Researcher: The binder covers a surface of a WbqC-like family protein where an aromatic, largely nonpolar pocket is flanked by loops and arginine-bearing patches.

The target is: MNLAVMQPYLFPYIGYFQLIYASDLFLVYDDVSYIKQGYINRNSILSPNGVCRFTVPVPGASSNKLISDLEFSKDVTRVLRTIVQSYSKAPFFEKIFPLIERILTKEDRSIASICIESYGAIFSYLGVTRHFMKTSDLEYERSASARERLLALCHQFEADCYINAPGGRALYSDIEFAEKGVVLKFIESQPVQYNQGASEFVPNLSIIDALMNCSPDQVVSLFRQYELN

The starting minibinder, of 91 residues, is: MKMTAAEAREALRAKGLPEAYQDAVVRAMEKLGVELDPRQLEQLEEYFLTSFPPDNEIPDGSDGYLLHVVAMIADPGPSAEEIERIMERLR

Computed backbone of the complex, before any changes:
Amino acid sequence: MNLAVMQPYLFPYIGYFQLIYASDLFLVYDDVSYIKQGYINRNSILSPNGVCRFTVPVPGASSNKLISDLEFSKDVTRVLRTIVQSYSKAPFFEKIFPLIERILTKEDRSIASICIESYGAIFSYLGVTRHFMKTSDLEYERSASARERLLALCHQFEADCYINAPGGRALYSDIEFAEKGVVLKFIESQPVQYNQGASEFVPNLSIIDALMNCSPDQVVSLFRQYELN
Amino acid sequence: MKMTAAEAREALRAKGLPEAYQDAVVRAMEKLGVELDPRQLEQLEEYFLTSFPPDNEIPDGSDGYLLHVVAMIADPGPSAEEIERIMERLR
């Protein structure tokens, strides 16, 4: 059983979805501090005038608050307009925009709930099943170090393999996971390209860009373009 | 208690964190002129273990992403609740 544990990101780039695709269970890590100006509530898309950022506000965001204590604003009008302006002529706009609108206007504004809804809706659109849980809903040892908390989650779910983002390489000592019977692997995204309609391909945009420009089968093909090392 | 960059290095070393990470944190703290307490060092470690931006590798000597995260952790600012209370007092 492959496990991954990552902070919730709203409409993240393909690499994040490759991590979900590579895992049997994806834990949404919302019982940790919120760090502003990351990717939880903002990302980039491609407008006719170039790269354009969208942000869904998180009132009261602070590293003194847990992600699970915070909510996305209900005011999503600007974000929706930005998406329409960027993608109204995209090949899959008619299918993708209603999905995005339903996610962004969900009544429950909790960050992890909206993010899990978005992952579930996107994978359902693609005909793929994946499994999600929030760490705030789990009982596990939280008093330990960050690395020990991740190992506790691996033990609780009987993970054979833990898959981490590349940034974790700088933080893990070589053998900690092996001593607990868990294979540690790092996901490496291969360079992906698809017909964006741009003169030069712009990598690492929100998944929205790929969904608007690619068929479901093409998107799933992009999700497979990684290696585990 | 807030730690200097040198004290933070010792704390990170005591936790068994790799030398490259120790060096990067020290450089960021020195460039920003900030001190961190043990809770903030834990927040930094936790962030890098569980975040996945496109450029989340810790760079050799880079000031970019790590510097940004250290700055946000070192000075989180007032909470929304604190801002609201301040605004009420000023009215």

How should I read its variants?

Modeller: As a ranked series, each compared with the working design, the best so far. The structures are computed, so every effect on binding is a prediction rather than a measurement. Mutations are always in the binder.

Researcher: What does p.Tyr47Arg do in helix 3?

Modeller: Predicted binding is much weaker. Tyr47 rests against target Ile35, and the arginine variant has no reliable placement. A flexible, charged side chain probably substitutes poorly for a ring beside that nonpolar residue.

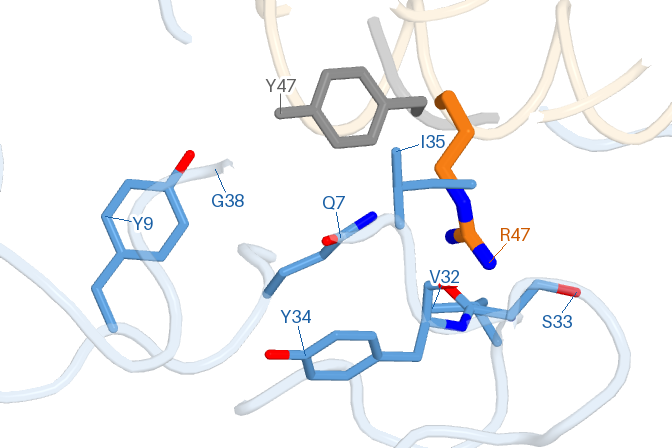
Close-up of p.Tyr47Arg laid onto the earlier pose, with the old side chain gray, the new orange, and target residues including Gln7 and Ile35 blue. Throughout, dashed lines are the polar contacts of just the one model drawn; the text follows the consensus of the predictions, so the two can differ.

Researcher: And p.Gln43Tyr, p.Tyr47His, p.Ser51Val and p.Pro54Leu, across helix 3 and the following loop?

Modeller: Together they make predicted binding far weaker. Originally, Gln43 hydrogen-bonds to target Ser33 and Ser63, Tyr47 meets target Ile35, and Pro54 lies against target Tyr13, Tyr39 and Asn204; Ser51 makes only glancing contact. The variant's position is uncertain, and no single mutation can be blamed.

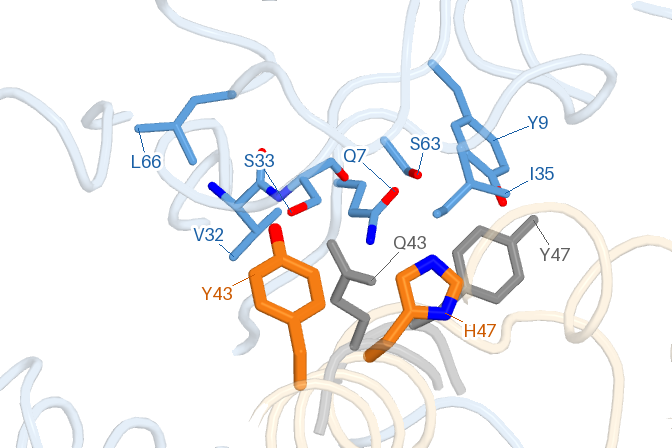
Here p.Gln43Tyr and p.Tyr47His are overlaid on the earlier pose beside target Ser33, Ile35 and Ser63.

Researcher: What about p.Glu57Ile in that loop?

Modeller: Predicted binding weakens. Isoleucine removes a negative charge near target Glu188, but loses the glutamate's packing against target Pro166, while binder Ile58 leaves target Ala170. Those losses may outweigh any relief from repulsion.

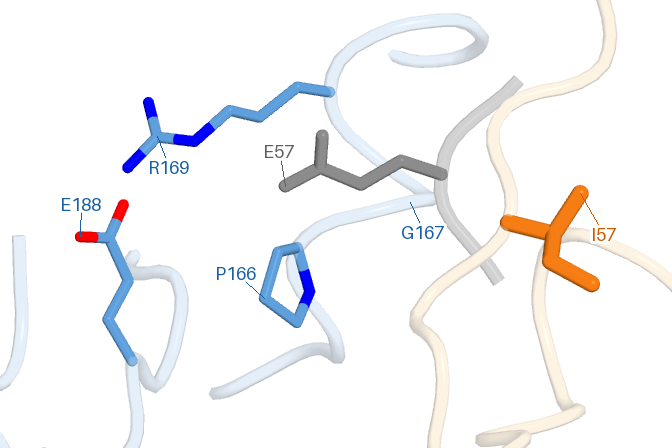
The p.Glu57Ile site is shown with target Pro166, Arg169 and Glu188.

Researcher: How do p.Pro53Gly, p.Asn56Phe, p.Glu57Asp and p.Ile73Met fare?

Modeller: Much weaker binding is predicted, with no dependable pose. The original loop residues contact target Tyr13, Tyr39, Pro166 and Gly167, and Ile73 in helix 4 meets target Ile35. This round cannot separate their contributions.

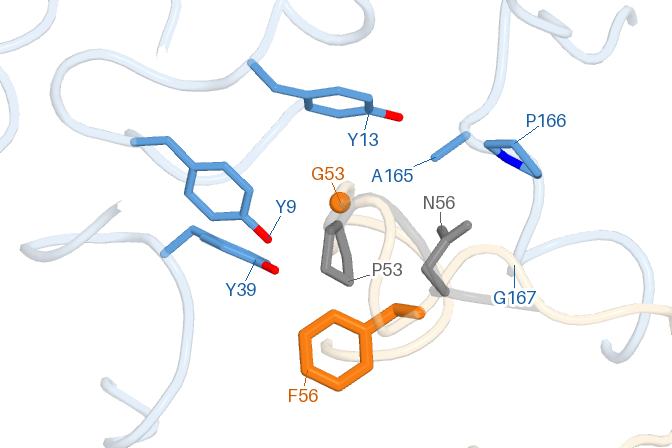
Both p.Pro53Gly and p.Asn56Phe appear with target Tyr13, Tyr39 and Gly167.

Researcher: And p.Pro53Gly alone?

Modeller: That suffices to make predicted binding far weaker. Pro53 leans on target Tyr39, and its backbone hydrogen-bonds to target Tyr13. The glycine variant cannot be placed confidently, suggesting that the proline ring supplies both packing and loop stiffness.

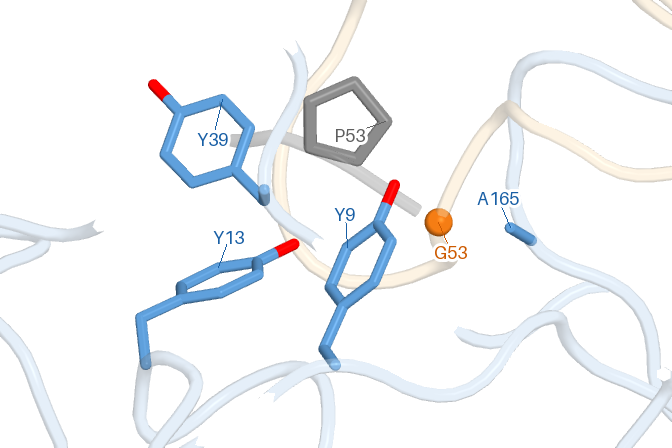
Here p.Pro53Gly is overlaid on the earlier pose near target Tyr13 and Tyr39.

Researcher: What happens with p.Asp55Pro, in the same loop?

Modeller: Predicted binding is stronger, and this becomes the working design. Asp55 has no consistent partner, whereas proline sits against target Tyr13 and Asn204. Binder Glu57 also gains packing with target Tyr39, a hydrogen bond to target Ser44 and a salt bridge to target Arg53. Some contacts go, including binder Asn56's bond to target Gly167, but proline plausibly holds the loop in a better-fitting shape.

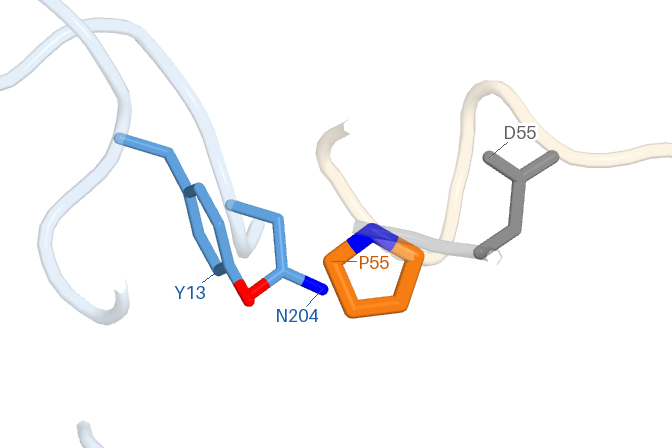
The p.Asp55Pro site is shown with target Tyr13 and Asn204.

Researcher: What of p.Lys15Glu in helix 1 with p.Phe48Val in helix 3?

Modeller: The pair strengthens predicted binding, and both are carried forward. Position 15 keeps its backbone hydrogen bond to target Arg147, whose charge may suit glutamate. Position 48 trades packing against target Leu171 for a backbone bond to target Asn164, and binder Leu17 and Tyr21 reach target Tyr172. Either mutation could be responsible.

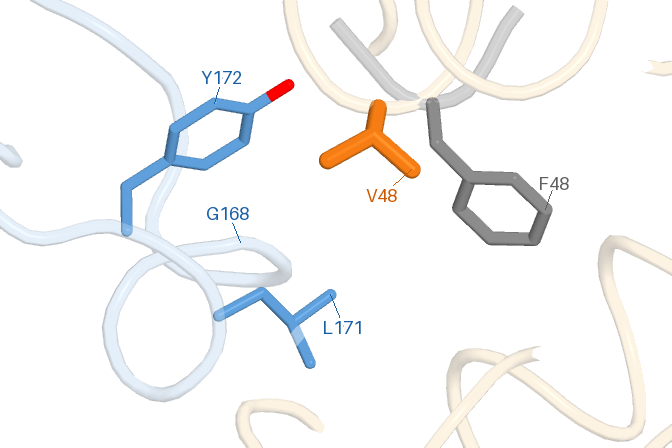
This view shows p.Phe48Val with target Gly168, Leu171 and Tyr172.

Researcher: Next, the loop mutations p.Leu17Tyr and p.Ser51Arg?

Modeller: Binding is predicted to be weaker. Tyr17 keeps target Arg147 but exchanges target Tyr172 for Leu171. Ser51's hydrogen bond to target Gln7 disappears, and arginine only grazes its surroundings. A small polar residue may fit better there, though the effects are not separated.

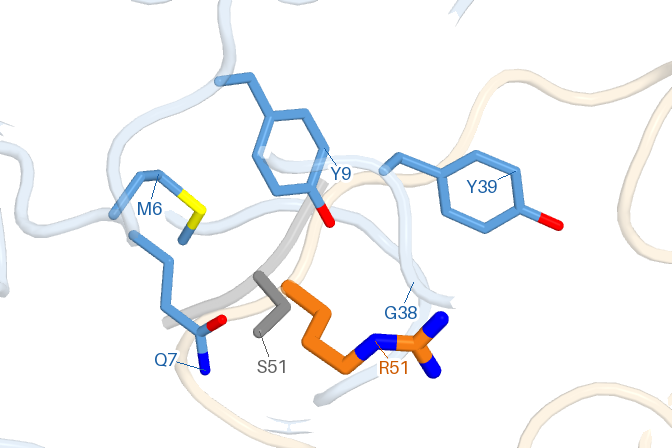
The p.Ser51Arg site appears among target Gln7, Tyr9 and Tyr39.

Researcher: And p.Leu17Ile with p.Phe52Pro?

Modeller: Again, predicted binding is weaker. From the loop, Phe52 fills the target pocket lined by Tyr13, Gly15, Tyr16, Leu19, Ala165, Pro166 and Ile187. Proline touches the target's Met6, Tyr9, Tyr13 and Tyr16, probably leaving much of the pocket empty. Ile17's shift from target Tyr172 to Leu171 could also contribute.

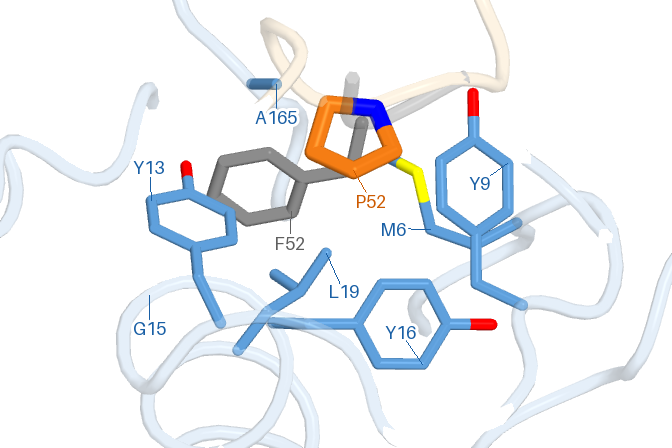
Here p.Phe52Pro is drawn with target Tyr13, Tyr16 and Leu19.

Researcher: What about p.Glu45Asp, p.Val48Leu, p.Ala71Ile and p.Met72Tyr, in helices 3 and 4?

Modeller: They weaken predicted binding. Glu45 forms a salt bridge with target Arg147 and a hydrogen bond with target Tyr172; aspartate makes neither, perhaps because it is too short. Leu48 meets target Gly167 and Leu171 but loses the bond to target Asn164. Ile71 finds no steady partner, and Tyr72 keeps target Gln37 while losing target Ile35.

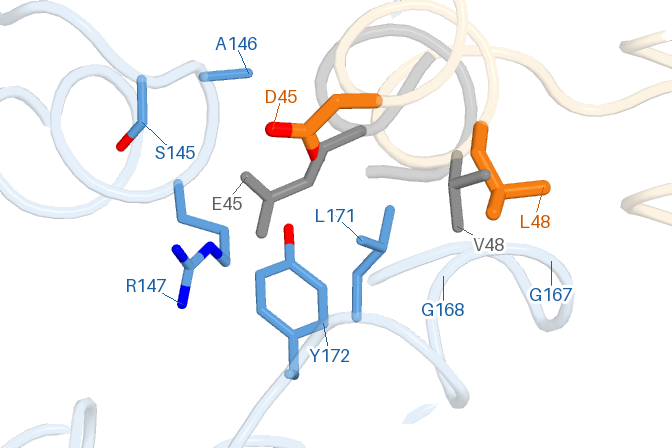
Both p.Glu45Asp and p.Val48Leu appear with target Arg147, Leu171 and Tyr172.

Researcher: How does p.Tyr47Phe compare?

Modeller: Its predicted binding is weaker. The ring still meets target Ile35 and adds target Gln7, so local contacts do not explain the result. Farther away, binder Leu17, Pro18 and Tyr21 lose target Tyr172. The hydroxyl may matter indirectly.

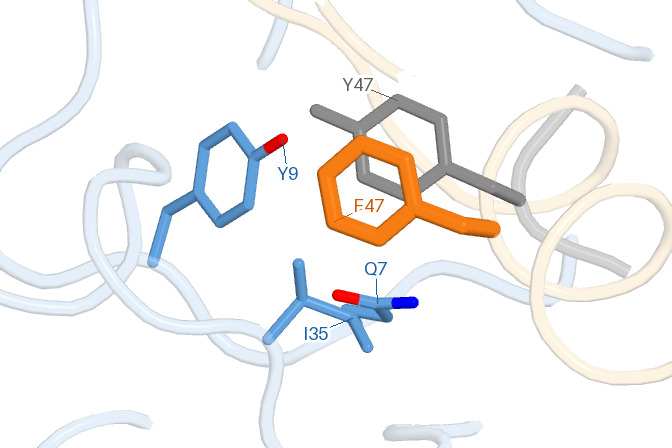
The p.Tyr47Phe site is shown with target Gln7, Tyr9 and Ile35.

Researcher: And p.Asn56Trp in the loop?

Modeller: Weaker binding is predicted here too. Tryptophan retains asparagine's packing and hydrogen bond with target Asn204 and adds target Ser44. The same distant contacts with target Tyr172 vanish, but the cause is unclear.

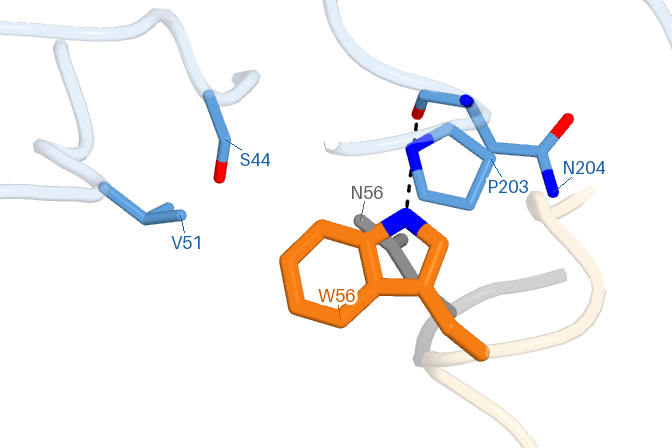
This view shows p.Asn56Trp with target Ser44, Pro203 and Asn204.

Researcher: What follows from p.Glu15Lys with the loop mutations p.Asp60Gln, p.Asp75Asn and p.Pro78Ala?

Modeller: Predicted binding becomes stronger, and all four enter the working design. The backbones of Asn75 and Ala78 gain hydrogen bonds to target Gln37, and binder Arg39 bonds to target Ser63 and Asn64. Restored Lys15 keeps the backbone bond to target Arg147, while Gln60 loosens contact with target Pro166. Engaging target Gln37 may help, but no mutation is isolated.

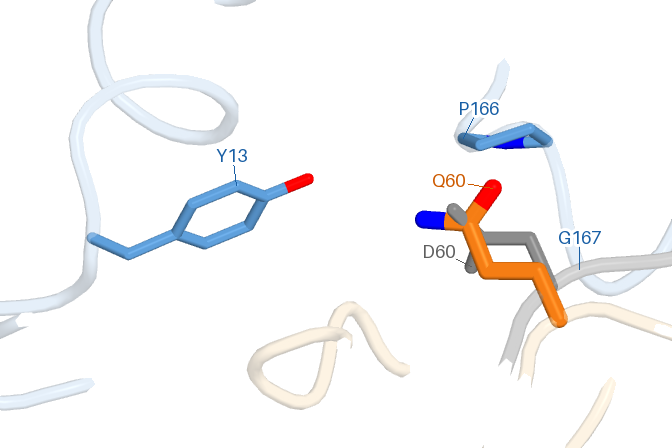
The p.Asp60Gln site appears with target Tyr13, Pro166 and Gly167.

Researcher: How about p.Gly16Ser, p.Arg39Leu, p.Phe52Val and p.Met72His?

Modeller: This round gives far weaker predicted binding. Leu39 in helix 3 cannot make arginine's bonds to target Ser63 and Asn64, and Val52 falls short of target Leu19, Pro166 and Ile187. Both losses plausibly matter. Ser16, like glycine, only brushes target Arg147, and His72 trades target Gln37 for Lys36.

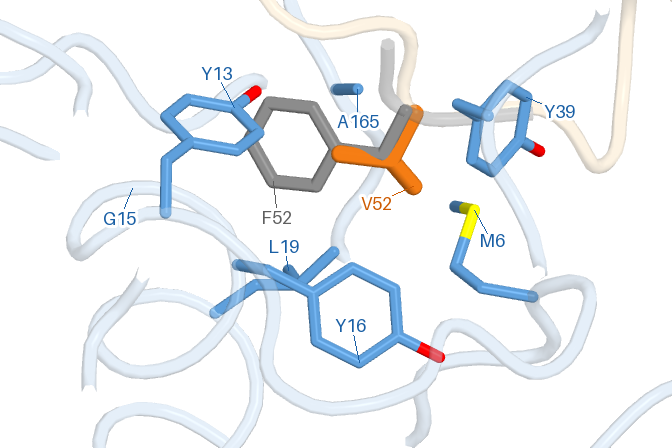
Here p.Phe52Val is drawn with target Tyr13, Tyr16, Leu19 and Ala165.

Researcher: And p.Lys15Tyr with p.Pro54Tyr?

Modeller: Predicted binding weakens sharply. Tyr15 preserves the backbone bond to target Arg147. Pro54 touches target Tyr39, while tyrosine also reaches target Pro12, Tyr13 and Asn43. Yet helix 3 loses polar links to target Ser33, Asn64 and Arg149, so the larger ring may be accommodated at that helix's expense.

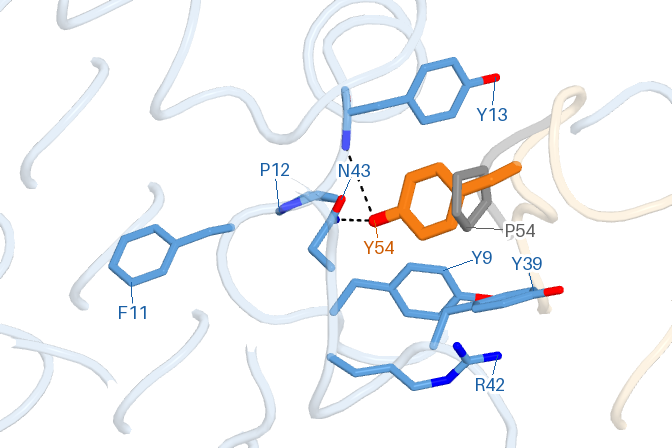
The p.Pro54Tyr site is shown with target Pro12, Tyr13, Tyr39 and Asn43.

Researcher: What do p.Glu45Val, p.Glu46Gln, p.Leu49Tyr and p.Pro55Tyr do?

Modeller: They leave predicted binding weaker. Replacing the helix 3 glutamates removes salt bridges to target Arg147 and Arg149. Tyr49 keeps leucine's partners and adds target Leu171, while Tyr55 moves from target Tyr13 and Asn204 to Pro166 and Gly167. Lost charge pairing and loop stiffness are both plausible causes.

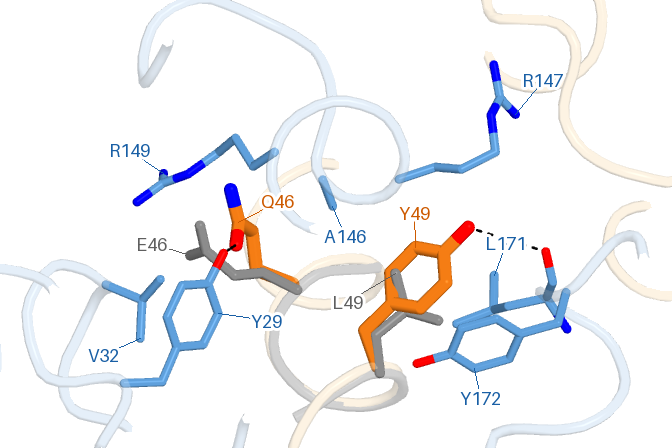
Both p.Leu49Tyr and p.Glu46Gln appear with target Arg147, Arg149 and Tyr172.

Researcher: What about p.Ser62Ala in helix 4?

Modeller: Predicted binding is essentially unchanged, so the working design keeps serine. Ser62 merely skims target Ala170 and alanine has no steady contact, consistent with a peripheral position.

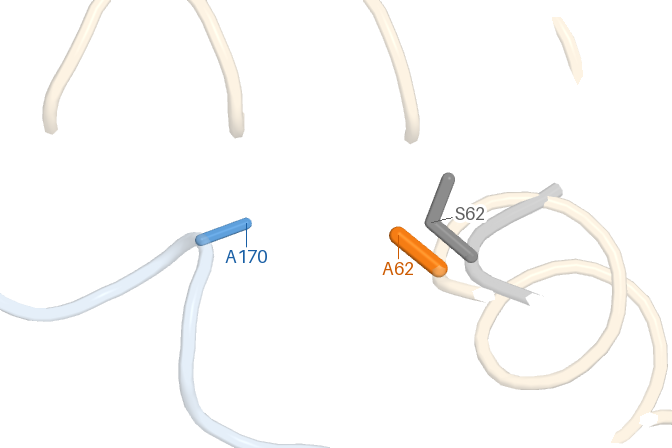
This view shows p.Ser62Ala with target Ala170.

Researcher: And p.Tyr21Gln, p.Tyr47His, p.Phe52Pro and p.Ala78Pro?

Modeller: Binding is predicted to be much weaker. Gln21 in helix 2 still meets target Leu171, and His47 keeps target Ile35 while bonding to target Gln7. However, Pro52's packing shrinks to target Met6 and Ala165, and Pro78 loses the backbone bond to target Gln37. An underfilled pocket is again a likely contributor.

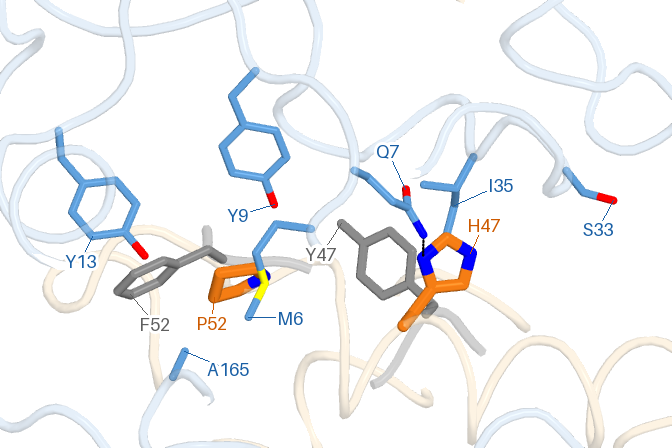
Here p.Phe52Pro and p.Tyr47His are drawn with target Met6, Gln7, Ile35 and Ala165.

Researcher: Which design ranks highest overall?

Modeller: The one carrying p.Phe48Val, p.Asp55Pro, p.Asp60Gln, p.Asp75Asn and p.Pro78Ala, with position 15 back to lysine. Its predicted binding is far stronger than the start's, and its interface is modelled with confidence.

Its sequence is: MKMTAAEAREALRAKGLPEAYQDAVVRAMEKLGVELDPRQLEQLEEYVLTSFPPPNEIPQGSDGYLLHVVAMIANPGASAEEIERIMERLR

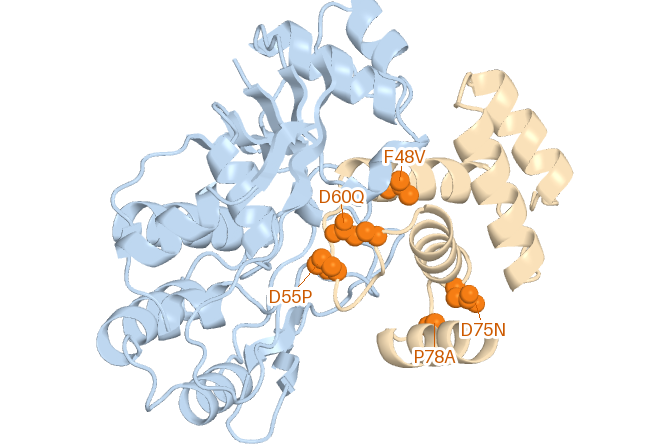
The whole final complex shows the target pale blue, the binder pale orange, and side chains differing from the start as orange spheres.

Researcher: So what does this target want from a binder?

Modeller: The predictions favor a proline-rich loop that places a large nonpolar ring, Phe52, in the pocket, although that residue is only ever replaced alongside others. Single mutations support Pro53 and Pro55 against the target's Tyr39 and Tyr13, asparagine over tryptophan at binder position 56, and glutamate over isoleucine at 57, where it ends up paired with target Arg53.

Along helix 3, they favor tyrosine at 47 against target Ile35. Less directly, they support Glu45 and Glu46 facing target Arg147 and Arg149, nonpolar Leu49, and hydrogen-bonding side chains at binder positions 39 and 43, plus backbone bonds from the later loop to target Gln37. They argue against shrinking Phe52, loosening its loop, neutralizing those glutamates, or adding bulk at binder positions 51, 54 and 56, where extra contact does not bring stronger predicted binding.